# Design review: a nanobody against an XRE family transcriptional regulator

The starting design is a 117-residue nanobody that sits against a largely helical surface of its target, an XRE family transcriptional regulator from Alphaproteobacteria. All structures here, and all verdicts on whether binding rises, falls or holds, are computed rather than measured.

Target sequence: MDIPSPEELVFKIEAFIARHEMAETRFGRDAVRDPNLLSDLRAGQRLPGLTKLNRIADFMRQKDAVLDAPVHADSVTTAGVAAS

Starting design: QVQLQESGGGLVEAGGSLRLSCLGSGLISSLDRLGWFRQAPGKEREFVASIALYSSSTNYADSVKGRFTISRDNAKNTVYLQMSSLKPEDTAVYYCAGGGRGSGIVWGQGTQVTVSS

Modelled complex:
Amino acid sequence: MDIPSPEELVFKIEAFIARHEMAETRFGRDAVRDPNLLSDLRAGQRLPGLTKLNRIADFMRQKDAVLDAPVHADSVTTAGVAAS
Amino acid sequence: QVQLQESGGGLVEAGGSLRLSCLGSGLISSLDRLGWFRQAPGKEREFVASIALYSSSTNYADSVKGRFTISRDNAKNTVYLQMSSLKPEDTAVYYCAGGGRGSGIVWGQGTQVTVSS
């Protein structure tokens, strides 16, 4: 597993925030209990410690897994997707 | 599988302008954000600019604010970096970057920008 640069970490988190329609302060609060996480990363340009990095990675993985969960036939198959 | 291809690099005099293009192919819908990084010889790769694909929200490094503009042509799956007031310190290989689902960043092969004094 590659350790990203601080700027790469911000870029990845910004992509995550976009797909989850999440505020960046909410991301920091939920992932590491720090609503200023992204603003501090941009200002300081250094990685958080390894514990915080692991919590960020775990939070992102957990939220993406929920987003990727399969949808049952009642909600997807009868919607217009299956007709086309 | 997403592939990114940069174009538009070259040699330009200080004070000049260039426009870089990043053409995406493959499963572009898997990306949420596109951006540009650059790497000068002997330096670490650094962030330049990014744009969210759904909201068009942009972000810029302080060193390029007011000089560079990122934009997107949704119809062509292309992201642009308009560079103006170029300085010799902007000399670098410029990489297109894609962020989406999955564990990593998708990188292009890079395009050389050289700003002569």

Numbering runs sequentially along each chain and follows no antibody scheme. The binder surrounds target Phe11 with Arg33, Phe37, Ser50, Ala97 and Ile105, while its framework also covers target Glu7 and Glu8. In CDR1, Asp32 forms a salt bridge with target Arg19, and Arg33 with target Glu14. From CDR3, Arg101 pairs with target Asp68, passing close to the like charge of target Arg19.

## 1. L34Y + G35L + S50R

Binder Leu34 and Gly35 graze target Phe11, and binder Ser50 rests against it. The calculation strongly disfavors this candidate, which yields no reliable pose. Three larger side chains probably crowd the target's ring, though none can be blamed individually. The starting design is kept.

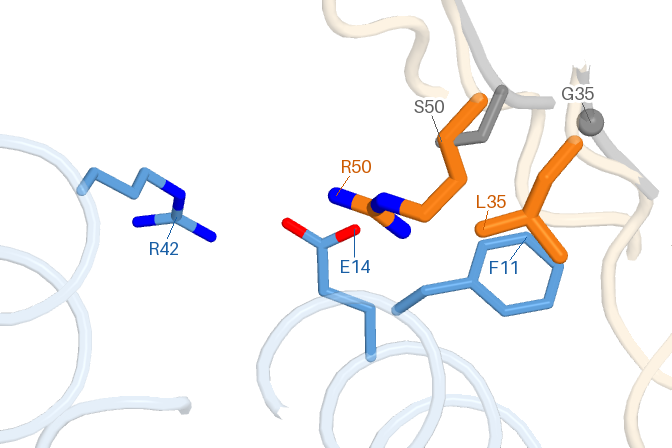
S50R and G35L laid onto the earlier pose near target Phe11, Glu14 and Arg42, with old side chains gray, new ones orange and target residues blue. Dashes in these pictures mark polar contacts in a single prediction; the description keeps to bonds found in a majority of the models.

## 2. L34S

Binder Leu34, in marginal contact with target Phe11, becomes a small, polar serine. The substitution is predicted to stabilize the complex and enters the working design. Ser34 touches the ring just as lightly, so the contacts do not explain the gain.

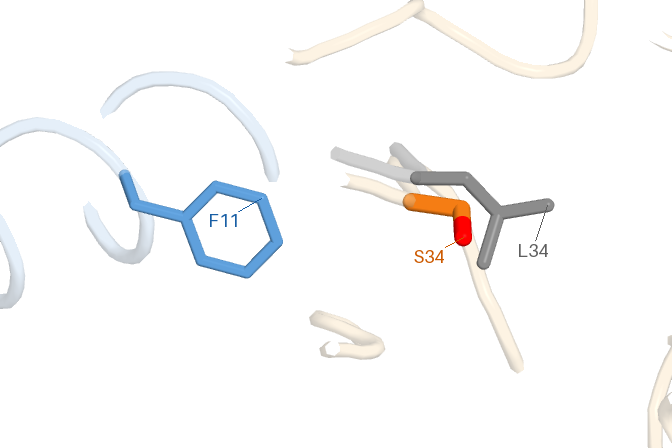
L34S beside target Phe11.

## 3. G35V

Binder Gly35, at the edge of target Phe11, gains a branched side chain. This is predicted to destabilize the complex severely, and glycine stays. No dependable pose emerges. The likely reason is that the ring needs the space glycine leaves open.

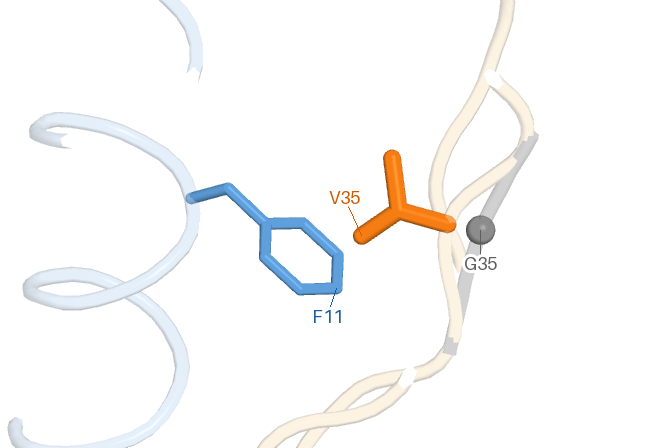
G35V laid onto the earlier pose beside target Phe11.

## 4. G102S + G104T

In the binder's CDR3, Gly102 has no steady target contact and Gly104 brushes target Lys12. The pair is favored by the calculation and carried forward. Neither new residue holds a contact, but binder Ser50 gains a hydrogen bond to target Glu14, and binder Arg33 leaves target Phe11. Replacing two glycines may help by limiting the loop's flexibility.

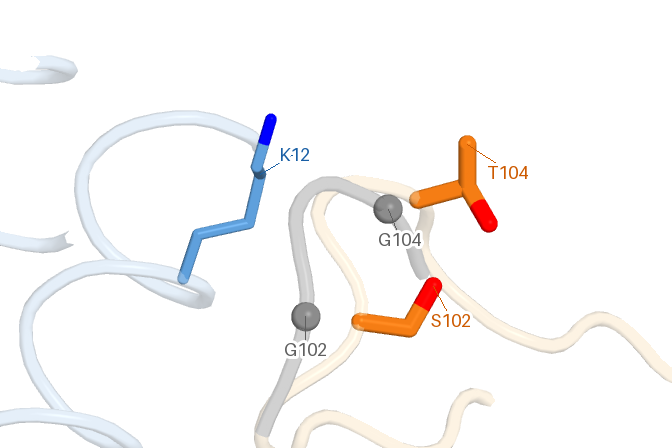
G104T and G102S with target Lys12.

## 5. R33L

Binder Arg33 lies against target Glu14 and Ala15, forming a salt bridge with the glutamate. Leucine is predicted to stabilize the complex and joins the working design. It gives up the salt bridge, keeps both packing contacts and adds target Phe11. Nonpolar cover of this patch appears to be worth more than the charge pair.

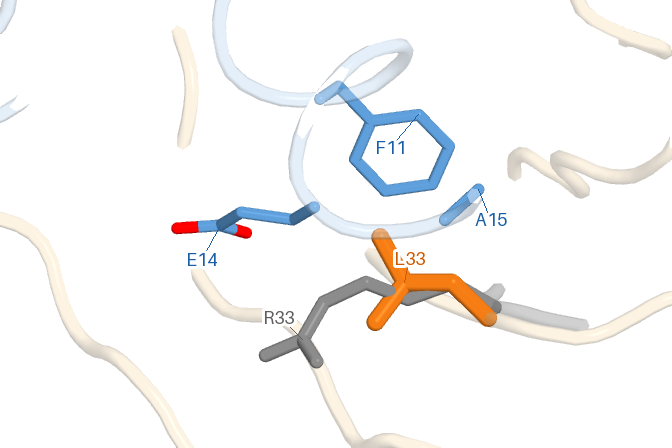
R33L with target Phe11, Glu14 and Ala15.

## 6. S30N + G100A + S103Y

Binder Ser30 has no lasting contact, while Gly100 and Ser103 make backbone hydrogen bonds to target Arg19 and Lys12, respectively. Predicted stability is essentially unchanged, so the working design stands.

Tyr103 keeps its backbone bond and packs against target Leu9, Lys12, Ala57, Met60 and Arg61, whereas Ala100 loses its bond. Target Asp64 trades a salt bridge with binder Arg101 for a backbone hydrogen bond with binder Ser102. Gains and losses plausibly cancel.

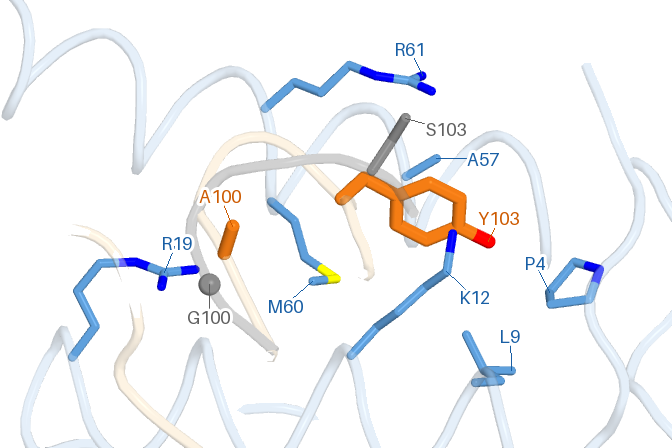
S103Y and G100A with target Leu9, Lys12, Arg19, Ala57, Met60 and Arg61.

## 7. G100A

This candidate changes only binder Gly100, the backbone partner of target Arg19. It is strongly disfavored by the calculation and dropped. Ala100 merely grazes the arginine, and binder Arg101 loses its salt bridge to target Asp64. The added methyl may distort the loop, a cost that the accompanying substitutions in candidate 6 apparently offset.

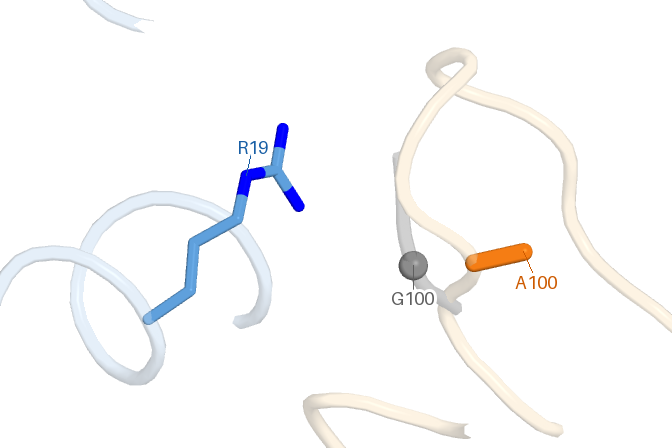
G100A beside target Arg19.

## 8. L33D + A97Y + T104L

Binder Leu33 covers target Phe11, Glu14 and Ala15. Binder Ala97 also meets the ring, and Thr104 lightly touches target Lys12. A large destabilization is predicted, with no credible pose, and nothing is retained. Aspartate could be repelled by target Glu14, and tyrosine could overfill the space around the ring, but these effects are not separated.

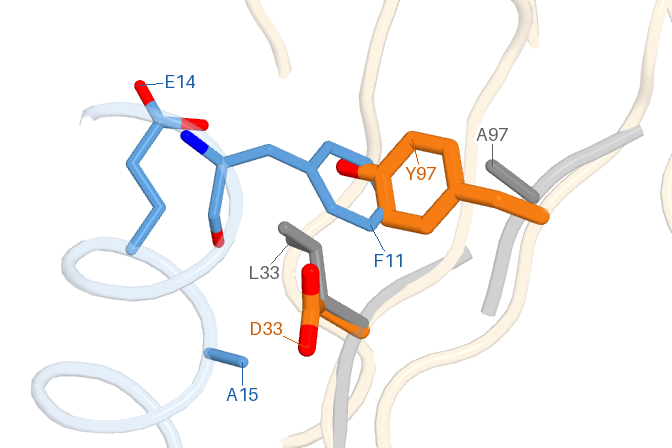
L33D and A97Y laid onto the earlier pose near target Phe11, Glu14 and Ala15.

## 9. A52L + G100A + S103Y

Binder Ala52 just reaches target Ala18, and binder Gly100 and Ser103 hold their backbone bonds to target Arg19 and Lys12. The calculation favors the combination, and all three substitutions enter the working design.

Tyr103 again lies against target Leu9, Lys12, Ala57, Met60 and Arg61, where nonpolar side chains and the aliphatic stems of basic ones suit an aromatic ring. Both backbone bonds survive this time, and Leu52 skims target Glu14 and Ala18. Binder Arg101 gains packing against target Asp68, while target Asp64 again swaps its salt bridge for a bond with binder Ser102. The tyrosine's packing, now with the Arg19 bond intact, may explain the gain, although no variant isolates it.

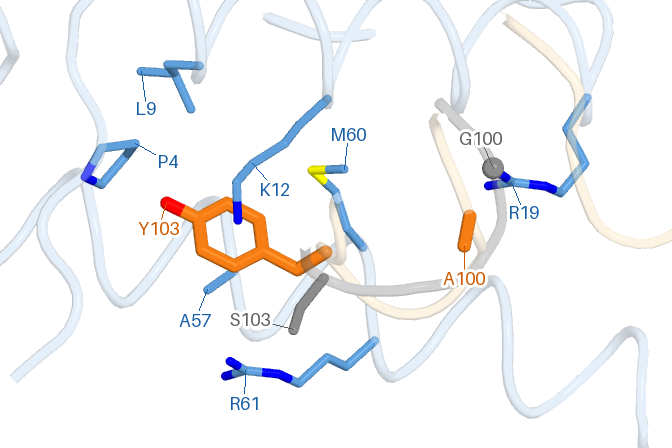
S103Y and G100A with target Leu9, Lys12, Arg19, Ala57, Met60 and Arg61.

## 10. S30N + L53R + S56G

Binder Ser30, Leu53 and Ser56 all lack steady contact with the target. Their joint replacement is predicted to stabilize the complex and is carried forward. The new residues make no steady contact either. Elsewhere, binder Arg101 gains packing against target Leu67, and binder Asp32 leaves target Ala15. These shifts offer no clear explanation.

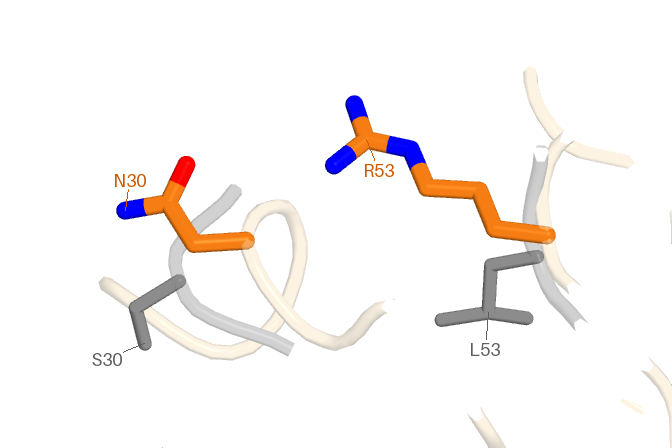
L53R and S30N, with no target residue near enough to draw.

## 11. G35E

Glutamate replaces binder Gly35, which borders target Phe11. The calculation weighs heavily against it and finds no reliable pose, so glycine remains. Since nonpolar valine fares similarly, lack of room is a likelier common cause than charge.

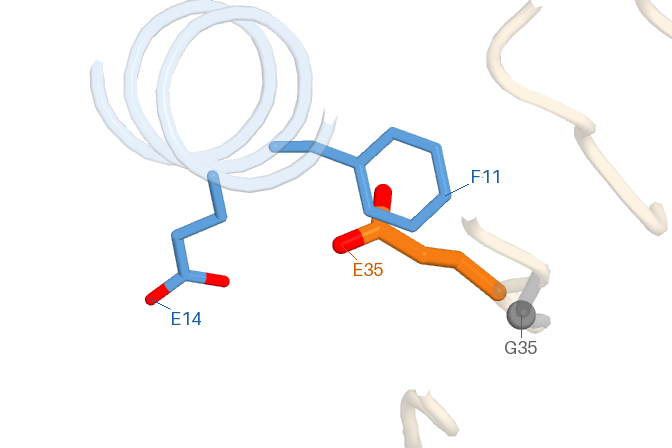
G35E laid onto the earlier pose near target Phe11 and Glu14.

## 12. G99T

Binder Gly99 makes glancing contact with target Phe11, Ala15 and Arg19. Threonine is predicted to destabilize the complex greatly and is not adopted.

Thr99 packs against target Phe11 and Ala15, but the pose shifts. Binder Leu52 gains packing with target Ala18, and binder Tyr103 with target Ala15 and Phe16. Meanwhile binder Asp32 loses packing with target Arg19, and binder Arg101 with target Asp64 and Leu67. The new side chain seems to wedge the binder out of a better arrangement.

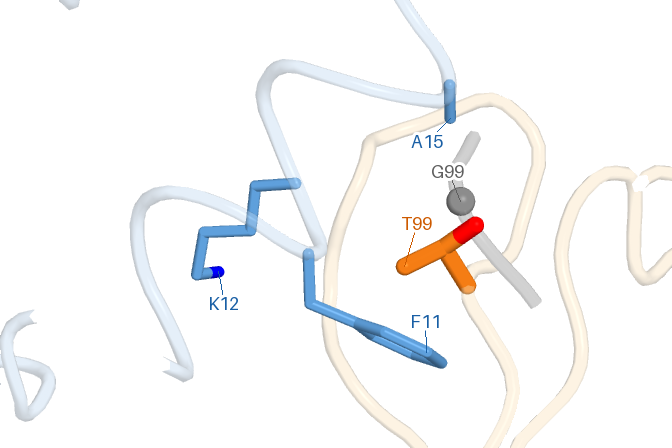
G99T with target Phe11, Lys12 and Ala15.

## 13. L33F + S102L

Binder Leu33 sits against target Phe11, Glu14 and Ala15, and binder Ser102 has a backbone hydrogen bond to target Asp64. The pair is strongly disfavored by the calculation and set aside. With no trustworthy pose, the cause is uncertain: phenylalanine may be too bulky, or the new leucine may disturb CDR3.

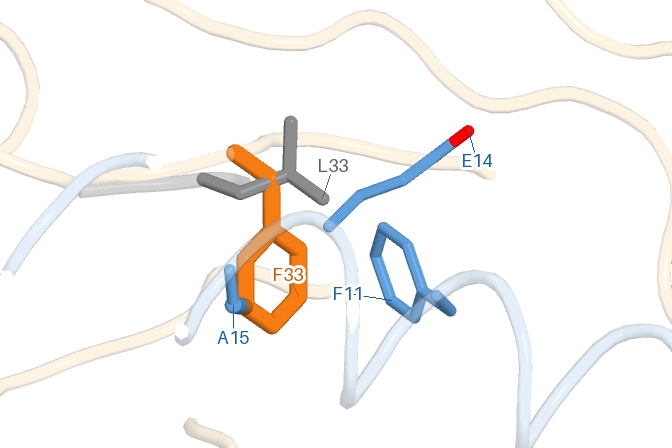
L33F with target Phe11, Glu14 and Ala15.

## 14. L27I

Binder Leu27, which has no persistent target contact, becomes its isomer. The calculation is about neutral, and the working design keeps leucine. Ile27 makes no steady contact either, consistent with a conservative change outside the interface.

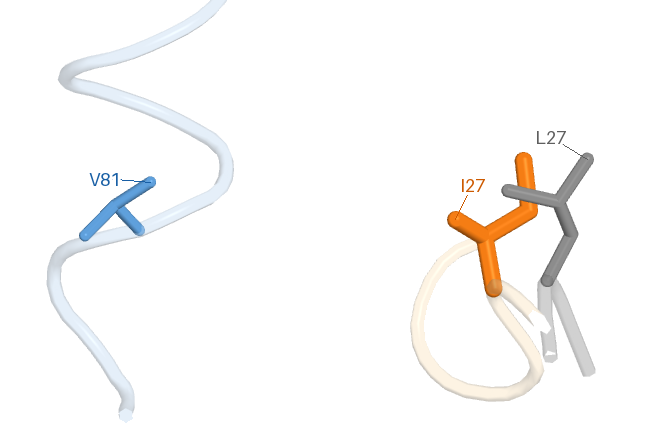
L27I with target Val81.

## 15. G98K

Binder Gly98 lightly contacts target Phe11. Lysine here is predicted to destabilize the complex and is left out. It still only brushes the ring, while binder Asp32 loses its packing against target Arg19. The long, charged side chain may unsettle the neighboring loops without adding a useful interaction.

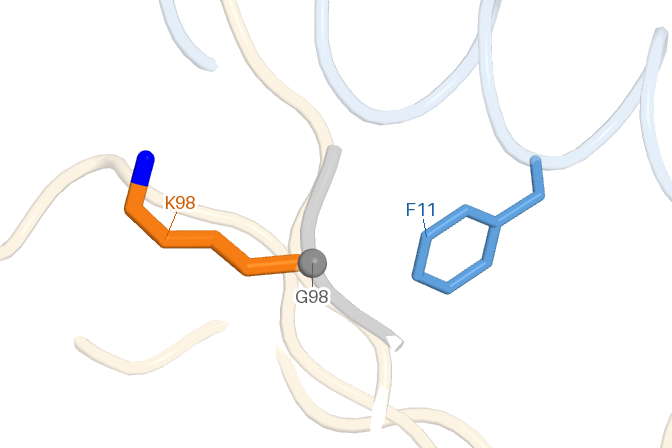
G98K beside target Phe11.

## 16. L27V + S34N + R101S

Binder Leu27 has no steady contact, and Ser34 grazes target Phe11. Binder Arg101 lies along target Arg19, Asp64, Leu67 and Asp68, forming a salt bridge with the last. Predicted stability falls sharply, and the working design is unchanged.

Val27 and Asn34 engage no more than their predecessors. Ser101 retains only target Asp64, and binder Tyr103 loses target Arg61. Losing the arginine's reach and salt bridge is a plausible cause, though the other substitutions may contribute.

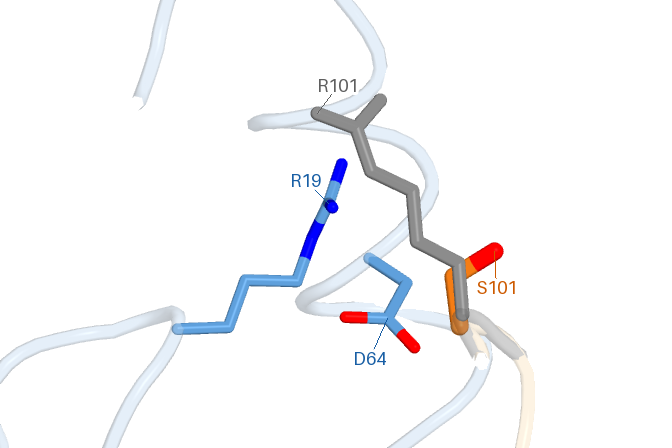
R101S with target Arg19 and Asp64, the old binder laid onto the new pose.

## 17. G35S + L52F + A100S

Binder Gly35, Leu52 and Ala100 now make only faint contact with target Phe11, Ala18 and Arg19, respectively. This candidate is heavily disfavored by the calculation, has no convincing pose and is discarded. The result fits a need for glycine at binder position 35, but does not show that serine alone is harmful.

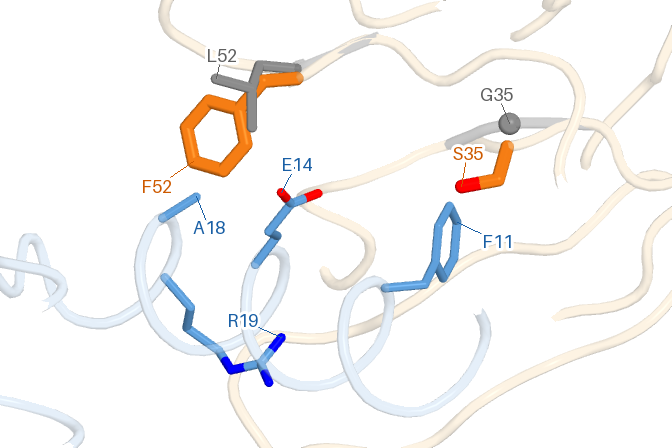
L52F and G35S laid onto the earlier pose near target Phe11, Glu14, Ala18 and Arg19.

## 18. D32E + N59Y + Y103D

Binder Asp32 forms a salt bridge with target Arg19, and binder Asn59 skims target Glu14. Binder Tyr103 covers the target patch around Leu9 and Met60. The substitutions are predicted to destabilize the complex markedly, and none is kept. No reliable pose results. Putting a short, charged aspartate on that largely nonpolar patch is one likely cost.

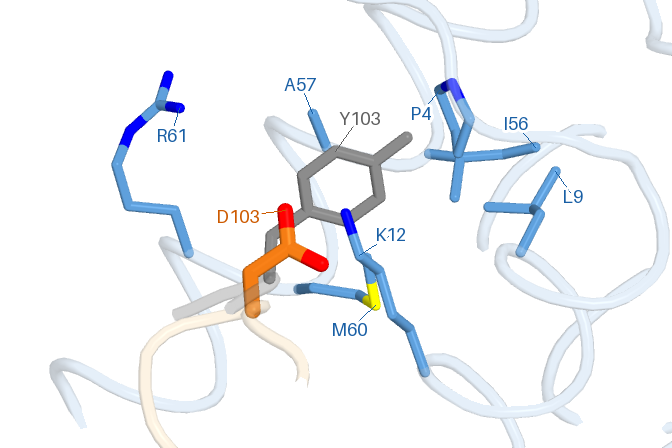
Y103D with target Leu9, Lys12, Ile56, Ala57, Met60 and Arg61.

## 19. D32L + S34D + I105V

Binder Asp32 pairs with target Arg19, binder Ser34 borders target Phe11, and binder Ile105 rests against target Glu8, Phe11 and Lys12. The calculation strongly disfavors the set, so the working design stays. There is no dependable pose to inspect, but a lost charge pair, a new charge near the ring and reduced packing could each contribute.

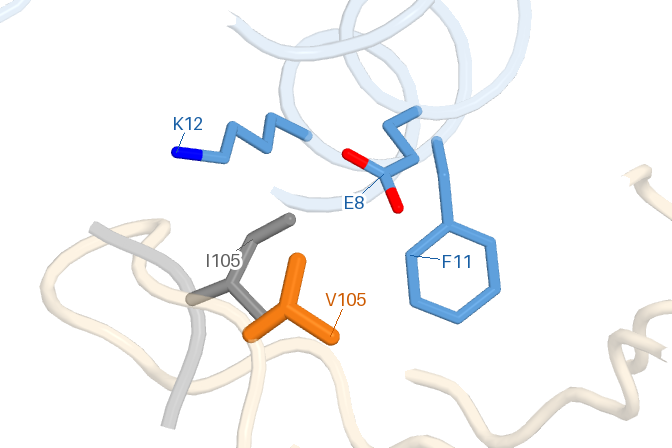
I105V with target Glu8, Phe11 and Lys12.

## The resulting design

The best design overall is candidate 10, which carries S30N + R33L + L34S + A52L + L53R + S56G + G100A + G102S + S103Y + G104T. The calculation favors it far above the start and models its interface with confidence.

Final design: QVQLQESGGGLVEAGGSLRLSCLGSGLISNLDLSGWFRQAPGKEREFVASILRYSGSTNYADSVKGRFTISRDNAKNTVYLQMSSLKPEDTAVYYCAGGARSYTIVWGQGTQVTVSS

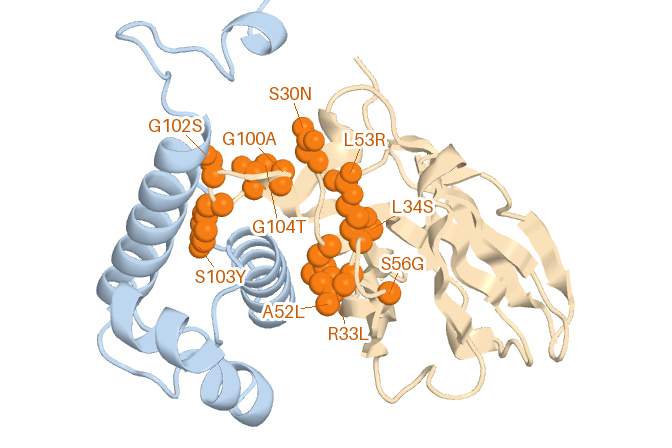
The whole final complex, with the target pale blue, the binder pale orange and side chains that differ from the start as orange spheres.

## What this target wants from a binder

The predictions favor a close, mostly nonpolar fit around target Phe11, supplied by binder Leu33, Phe37, Ser50, Ala97 and Ile105. The framework aromatics Phe37, Phe47 and Trp107 cover target Glu7 and Glu8. Two gains are isolated by single substitutions in the binder: leucine over arginine at position 33, and serine over leucine at 34.

Beyond this core, the favored design places aromatic Tyr103 against target Leu9, Lys12, Ala57, Met60 and Arg61. It pairs acidic Asp32 with target Arg19 and long, basic Arg101 with target Asp68, while binder Ser102 makes a backbone hydrogen bond to target Asp64. Support for these choices comes from modelled contacts and combined substitutions, so their individual worth is less certain.

The predictions argue against added bulk near target Phe11: binder positions 35, 98 and 99 are best left as glycine. Binder Ala100 is strongly disfavored alone and tolerated only in combinations that include Tyr103. Candidates that put aspartate or phenylalanine at binder position 33, or remove Asp32, Arg101 or Tyr103, are also strongly disfavored, though each carries other substitutions too.